Nanobody design against an NADPH-dependent FMN reductase-like domain-containing protein

The target is an NADPH-dependent FMN reductase-like domain-containing protein.

Target sequence: MCKILAFSGSARKGSFNQQLVSIAARGAEAAGAEVTLINLVDFPMPIFNQDLESEQGMPENGQRLKTLLTEHDGLLIASPEHNSSYSSLLKNAIDWASRATSADEVPLSAFQGKYATIMAASPGGLGGLRGLVTLRMLLANIGVTVLPKQIAISQAFSAFEQGKLVDETKHNEVRAMGENLRNLLQKLKES

Starting nanobody: QVQLVESGGGLVQPGGSLRLSCAASGSNSLFPVMGWYRQAPGKQRELVAHIWIFGYPDYADSVKGRFTISRDNAKNTVYLQMNSLKPEDTAVYYCNEVGGAVPLRGLRQGSGNGSWGQGTQVTVSS

Predicted structure:
Amino acid sequence: MCKILAFSGSARKGSFNQQLVSIAARGAEAAGAEVTLINLVDFPMPIFNQDLESEQGMPENGQRLKTLLTEHDGLLIASPEHNSSYSSLLKNAIDWASRATSADEVPLSAFQGKYATIMAASPGGLGGLRGLVTLRMLLANIGVTVLPKQIAISQAFSAFEQGKLVDETKHNEVRAMGENLRNLLQKLKES
Amino acid sequence: QVQLVESGGGLVQPGGSLRLSCAASGSNSLFPVMGWYRQAPGKQRELVAHIWIFGYPDYADSVKGRFTISRDNAKNTVYLQMNSLKPEDTAVYYCNEVGGAVPLRGLRQGSGNGSWGQGTQVTVSS
């Protein structure tokens, strides 16, 4: 069974991106994936700092996240757009999880060989589209294969109702993005 | 440490209604999923309903159309409105919250890796 980890780069209450990734996660689960949905609010960790790493090692919550990443075949990631990029929360979580915790660990072991689908929502008219450009580059450069289909949901204050997108066509599209990630992973396991 | 306090149980005649409440406290968690399970005498605990922090509900087939789950995120409180009650609804009703990593398949199976309340008795009898 394909294992998919889903999360957003937003920890705030009422997060549009957490709602968005939850829709994709439910689509992947409905298609037969084993999906774990997390919220980074439950994984507080300090800003990455090499002196901190040297003195104290990987923070406990960084290790918790790294373990989850390692255990899953695919990623569903939604990020808010902060200053034309993905969020600092998401970057910091990825930075910690990318660190090796022993001398014999394969570099980038939590990311290499994973497949991802990315998405964004924002109140603005571009829906976080610019942040997806840099997120795609980040993930690809650390060994994640990012699927070409992405979505940017504009006007986010009015786009969501009770964990669903009001626009049913977009809602079904986001669910299908989760389904398609699962279907790709299944085909790869069968070959 | 999360504490869950249920209230609203009681004795009611068939066809009657009850409203259960469960208030959560003690953690910085957002309580991504909260819900109700029930255990009748001699039976295993079973899912009744759960609701996501965003308001998306899910129900066991046996209660669909009769029960409504809702939540007030400002108060970290989940409610279960139970209408058209039947004698087979008699059980201890337990509030549950799921921890920070939500296994979607496990929600339907009632995986208890979060916190549980002490339970409130609901009795439906003539």

All structures here are computer models, and all effects on binding are predicted from their interfaces rather than measured.

The first candidate combines p.Ser29Tyr in CDR1 with p.Phe54Ser in CDR2. Ser29 has no stable partner, while Phe54 rests against target Gly14, Gln18 and Gln19. Once these mutations are introduced, the nanobody is predicted to become a much weaker binder. It cannot be placed reliably on the target. Losing the ring is a plausible cause, though the two mutations are not separated.

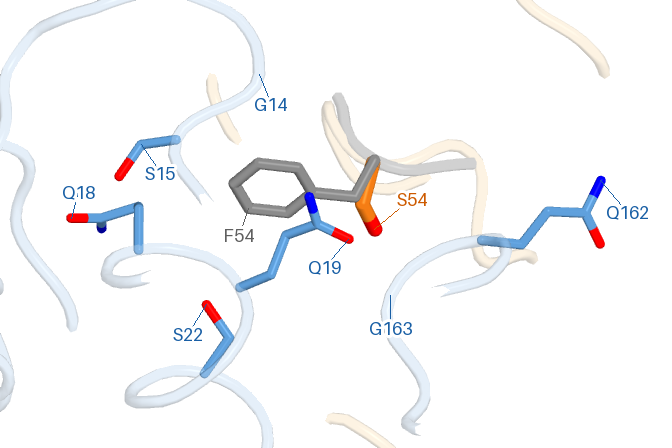
p.Phe54Ser, overlaid on the earlier pose near target Gly14, Gln18 and Gln19, with the old side chain gray, the new one orange and target residues blue. In every panel, a dashed line is a polar contact in that particular model; a bond that most other predictions lack is treated as absent in the text.

The starting design remains the template, the best design so far, and receives p.Arg108Tyr at a CDR3 position with no consistent target contact. This is predicted to make it bind far worse. No dependable binding position emerges, and the contacts do not explain why.

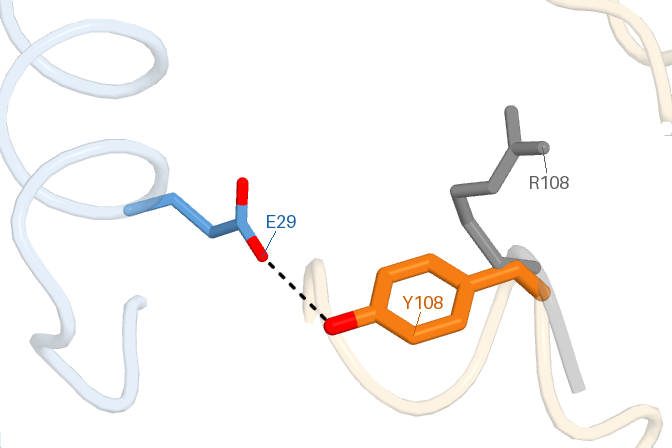
p.Arg108Tyr beside target Glu29.

Next is p.Ala101Pro in CDR3, where alanine grazes target Thr36, Leu37 and Ile38. On evaluation, this candidate is predicted to bind more strongly than the template, and replaces it. Pro101 sits against target Ile38. Its ring probably adds nonpolar contact and steadies neighboring binder Val102, whose backbone pairs with this target strand.

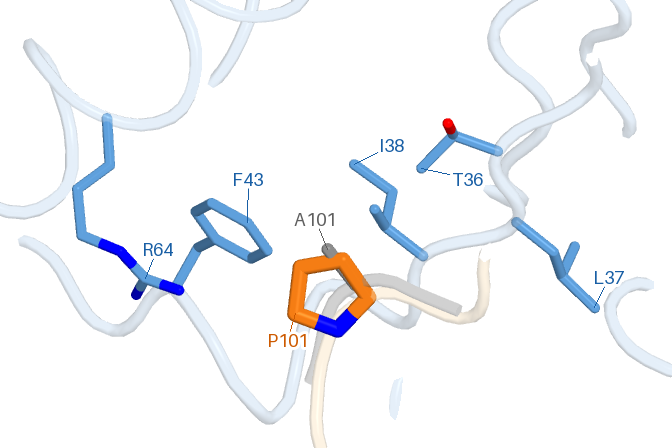
p.Ala101Pro beside target Thr36, Leu37 and Ile38.

Another candidate carries p.Gly55Ser, p.Leu104Val and p.Arg105Asn. Gly55 brushes target Gln162, and Arg105 lies on target Met1. Leu104 nestles among target Ala25, Arg26, Glu29 and Val35, pairing its backbone with Val35. Predicted affinity is sharply down. No reliable complex forms, perhaps because the shorter valine cannot fill the space between helix and strand, although any of the three mutations could contribute.

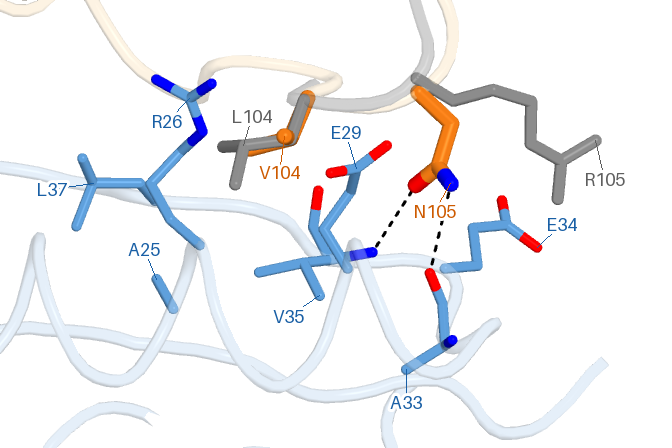
p.Leu104Val and p.Arg105Asn near target Ala25, Arg26, Glu29 and Val35.

The mutations p.Pro57Ile, p.Asp58Glu and p.Pro103Asn come together. Pro57 and Asp58 lack steady partners, and Pro103 skims target Val35. With these introduced, the nanobody becomes a tighter binder in the model, and all three enter the template. Asn103 hydrogen-bonds to target Glu34, while Ile57 and Glu58 remain unengaged. The new bond may help, but its share is unknown.

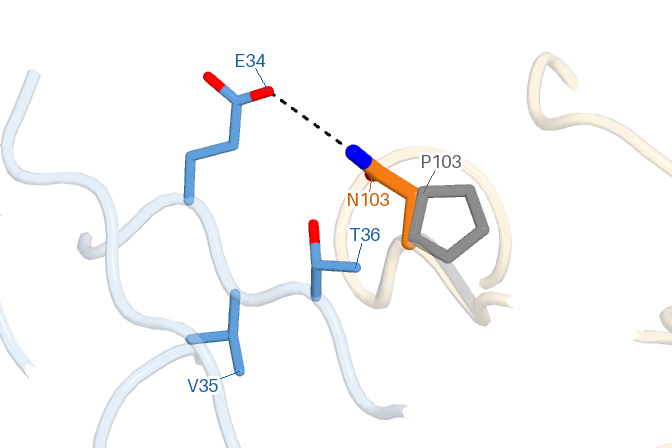
p.Pro103Asn beside target Glu34, Val35 and Thr36.

In CDR2, p.Tyr56Ser replaces a residue that lies against target Arg26 and Lys164 and pairs its backbone with target Gln162. The mutation is expected to make the nanobody bind worse. Serine keeps the backbone pairing and adds hydrogen bonds to Arg26 and the Gln162 backbone, which apparently do not make up for the ring's broad contact with long side chains.

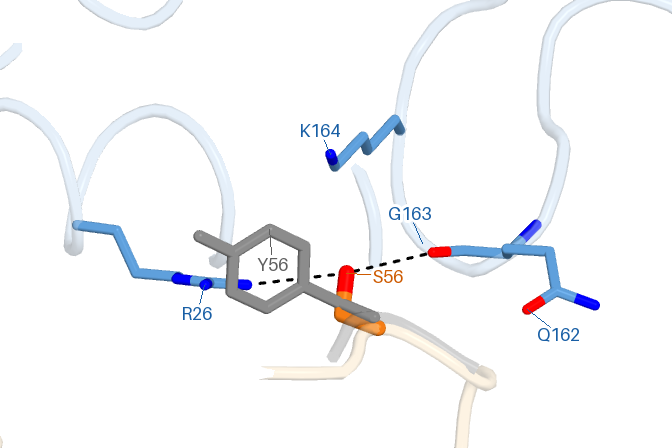
p.Tyr56Ser near target Arg26, Gln162 and Lys164.

The next candidate joins p.Tyr56Ser to p.Arg108Tyr and p.Asn113Ser. Tyr56 has the contacts just described, Arg108 now forms a salt bridge with target Glu29, and Asn113 has no regular partner. This candidate is computed to bind far more weakly than the template. Ser56 retains only its backbone pairing, and Tyr108 leans on target Arg26 and Glu29. Arg26 also loses binder Trp52 and gains a salt bridge with binder Glu58. The drop exceeds that for p.Tyr56Ser alone, plausibly because tyrosine cannot replace the charge of Arg108.

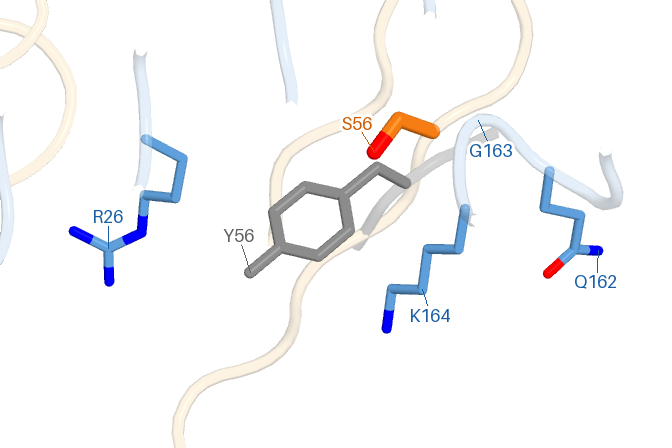
p.Tyr56Ser in the triple mutant, near target Arg26, Gln162 and Lys164.

The pair p.Leu30Lys and p.Gly55Pro alters a leucine resting on target Val41 and a glycine just reaching target Gln162. Predicted affinity is up, and both mutations join the template. Lys30 keeps the Val41 contact and hydrogen-bonds through its backbone to target Asp42, while Pro55 settles against Gln162. Binder Ser29 also bonds to Asp42, and binder Phe31 meets target Arg12 and Lys13. Closer CDR1 engagement seems to outweigh the loss of CDR2 backbone bonds to target Gln162 and Gly163, and of the Trp52 contact with target Arg26.

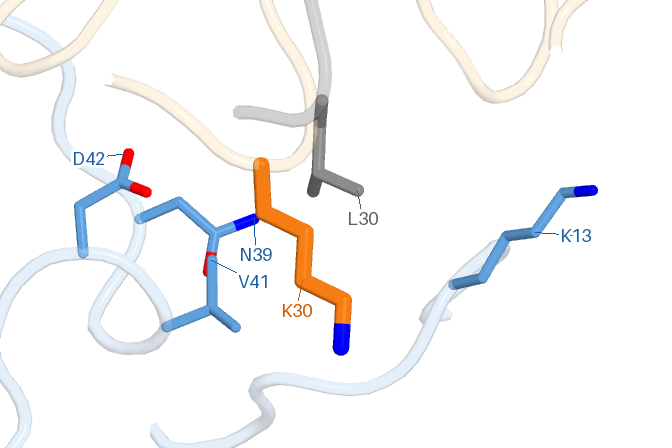
p.Leu30Lys near target Lys13, Val41 and Asp42.

Next come p.Phe54Arg and p.Tyr56Phe. Phe54 covers target Gln18, Gln19 and Gly163. Tyr56 lies against target Arg26, Gly163 and Lys164 and hydrogen-bonds to Arg26. Once both are introduced, the modelled binder becomes much weaker. Arg54 only grazes the target, and Phe56 touches target Ser22 and Gly163, leaving Arg26 to binder Glu58. The missing hydroxyl and a positive charge near target Lys13 may both hurt.

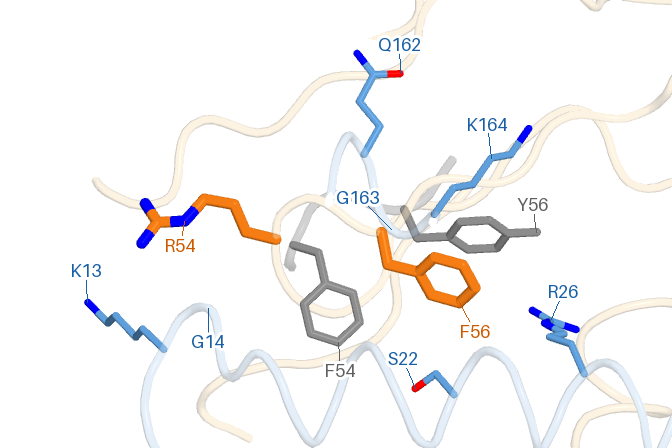
p.Phe54Arg and p.Tyr56Phe near target Lys13, Ser22, Arg26 and Gly163.

The single mutation p.Tyr56Met replaces the same tyrosine beside target Arg26. It is predicted to make the nanobody bind worse. Methionine reaches target Ser22, Arg26, Gln162 and Gly163 without a hydrogen bond, and binder Phe54 and Pro55 slip off the Gln162–Gly163 loop. A flexible nonpolar chain seems an incomplete substitute for a rigid ring with a polar tip.

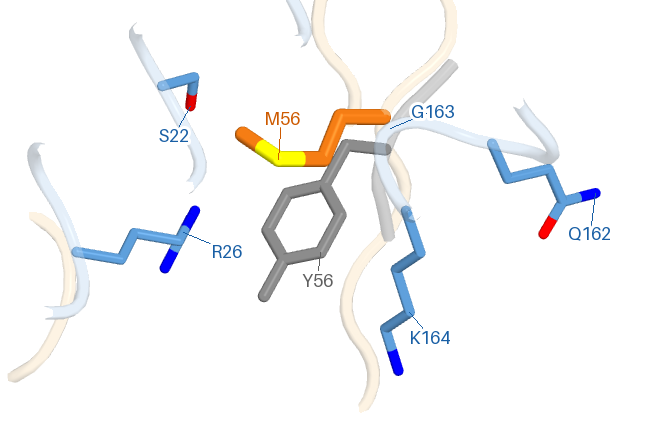
p.Tyr56Met near target Ser22, Arg26, Gln162 and Gly163.

Another candidate combines p.Ile53Leu, p.Phe54Val and p.Tyr56Leu. Ile53 contacts target Lys13, while the aromatic residues span the target from Gln18 and Gln19 to Arg26 and Lys164. When evaluated, it is predicted to bind more weakly than the template. Leu53 merely brushes target Asn39, Val54 keeps the glutamines, and Leu56 keeps only target Gly163. The smaller aliphatic groups probably preserve just part of the rings' fit.

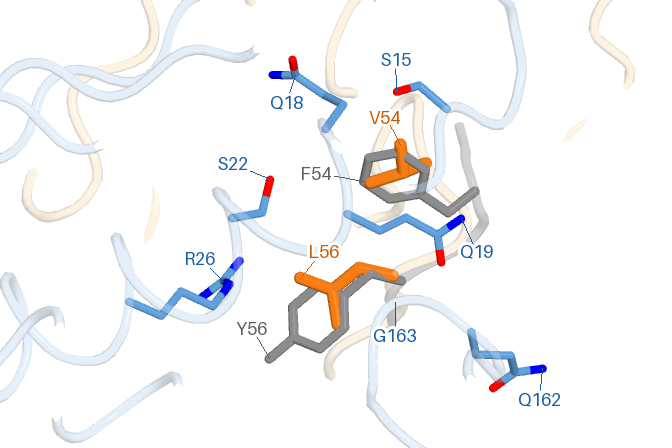
p.Phe54Val and p.Tyr56Leu near target Gln18, Gln19, Arg26 and Gly163.

The set p.Lys30Asn, p.Pro55Gly and p.Tyr56Ser changes the partners of target Val41 and Asp42, of Gln162, and of Arg26, Gly163 and Lys164, respectively. Computed affinity is steeply down. Asn30 and Gly55 make only glancing contact, Ser56 pairs its backbone with Gln162, and binder Ser29 and Phe31 release target Asp42, Arg12 and Lys13. A looser CDR1 likely compounds the loss of tyrosine.

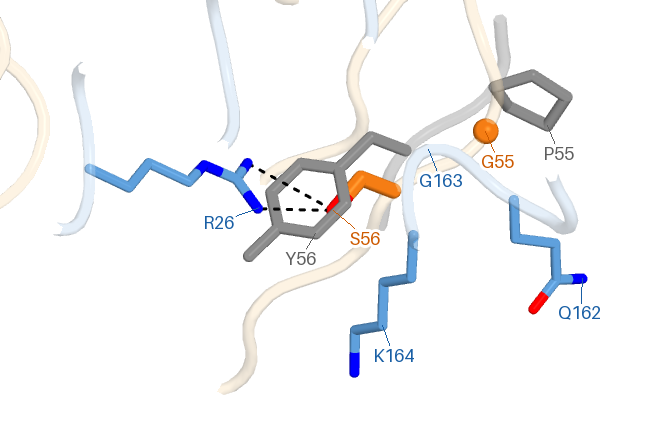
p.Pro55Gly and p.Tyr56Ser near target Arg26, Gln162 and Lys164.

With p.Pro55Ser and p.Arg108Ser, the residues replaced are the proline on target Gln162 and the arginine paired with target Glu29. Once they change, the nanobody is expected to become a weaker binder. Ser55 still meets Gln162 and the CDR2 backbone bonds return, but CDR1 loses its bonds to target Asp42, and Ser108 scarcely reaches Glu29. Either mutation could be responsible.

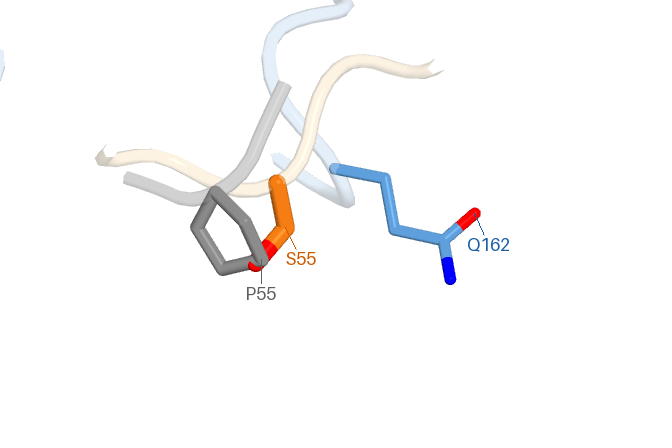
p.Pro55Ser beside target Gln162.

The mutation p.Arg105Lys changes the residue lying on target Met1. The nanobody is predicted to bind about as well as before, and the template keeps arginine. Lysine only skims target Met1 and Glu29, suggesting that close contact with Met1 matters little.

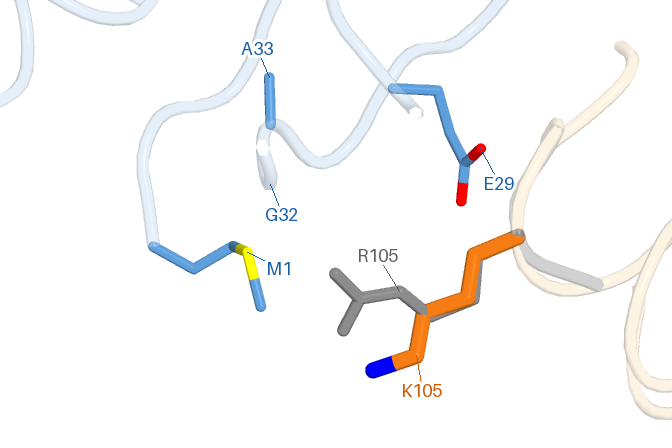
p.Arg105Lys near target Met1 and Glu29.

Next, p.Arg108Ile replaces the salt-bridge partner of target Glu29. This candidate is computed to bind more weakly than the template. Isoleucine makes only faint contact with target Arg26 and Glu29, and binder Tyr56 loses its hydrogen bond as Arg26 pairs with binder Glu58. The position appears to need reach and positive charge.

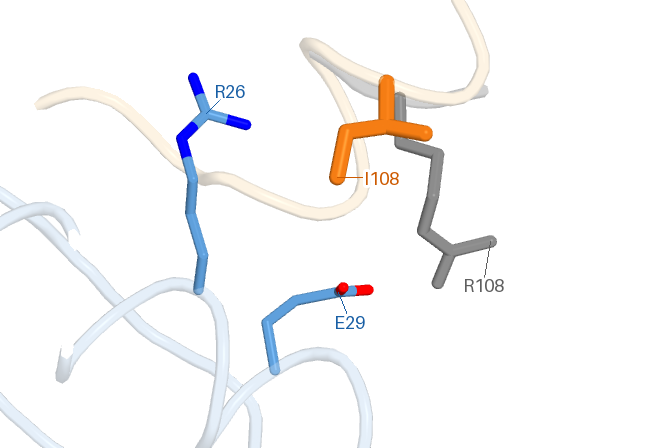
p.Arg108Ile beside target Arg26 and Glu29.

The mutation p.Phe54Asn exchanges the ring on target Gln18, Gln19 and Gly163 for an amide. Predicted affinity is far down. Asn54 hydrogen-bonds to the backbone of target Gly14, but the ring's contacts vanish, and binder Ser29 and Lys30 lose their hold on target Val41 and Asp42. Phe54 may therefore help seat CDR1 as well as its own loop.

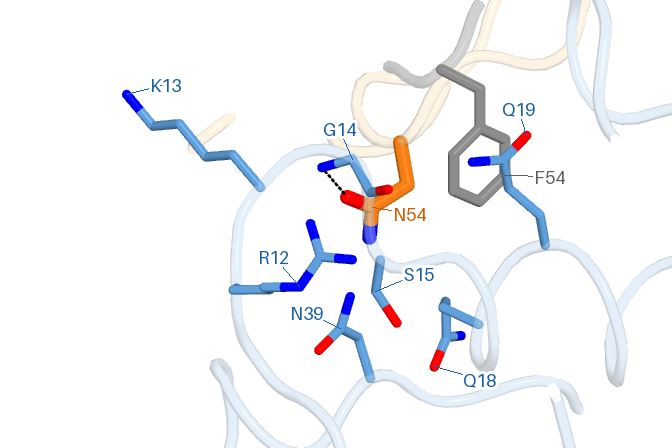
p.Phe54Asn near target Gly14, Gln18 and Gln19.

The best design overall carries p.Leu30Lys, p.Gly55Pro, p.Pro57Ile, p.Asp58Glu, p.Ala101Pro and p.Pro103Asn. It is predicted to bind far better than the starting nanobody, with a confidently modelled interface.

Final nanobody: QVQLVESGGGLVQPGGSLRLSCAASGSNSKFPVMGWYRQAPGKQRELVAHIWIFPYIEYADSVKGRFTISRDNAKNTVYLQMNSLKPEDTAVYYCNEVGGPVNLRGLRQGSGNGSWGQGTQVTVSS

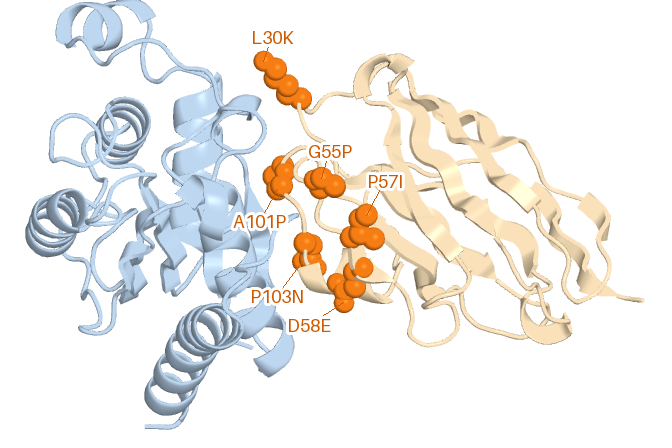
The final complex, with the target pale blue, the binder pale orange and side chains that differ from the start as orange spheres.

Against this target, the predictions favor aromatic residues in CDR2: Phe54 over target Gln18 and Gln19, and Tyr56 offering both ring and hydrogen bond to target Arg26. Pro55 and Lys30 are favored as a pair, accompanying a CDR1 that engages target Arg12, Lys13, Val41 and Asp42.

In CDR3, they favor Pro101 against target Ile38 and a long, positive Arg108 opposite target Glu29. Binder Val102 and Leu104 pair their backbones with target Leu37 and Val35, and a leucine-sized nonpolar group at 104 looks worth keeping, though it is never changed alone. Position 105 tolerates lysine. The Asn103 bond to target Glu34 is not among the final contacts, so its value is uncertain.

The predictions argue against small polar residues at 54 and 56, even when they add hydrogen bonds, against the aliphatic replacements tried for those rings, and against uncharged residues at 108.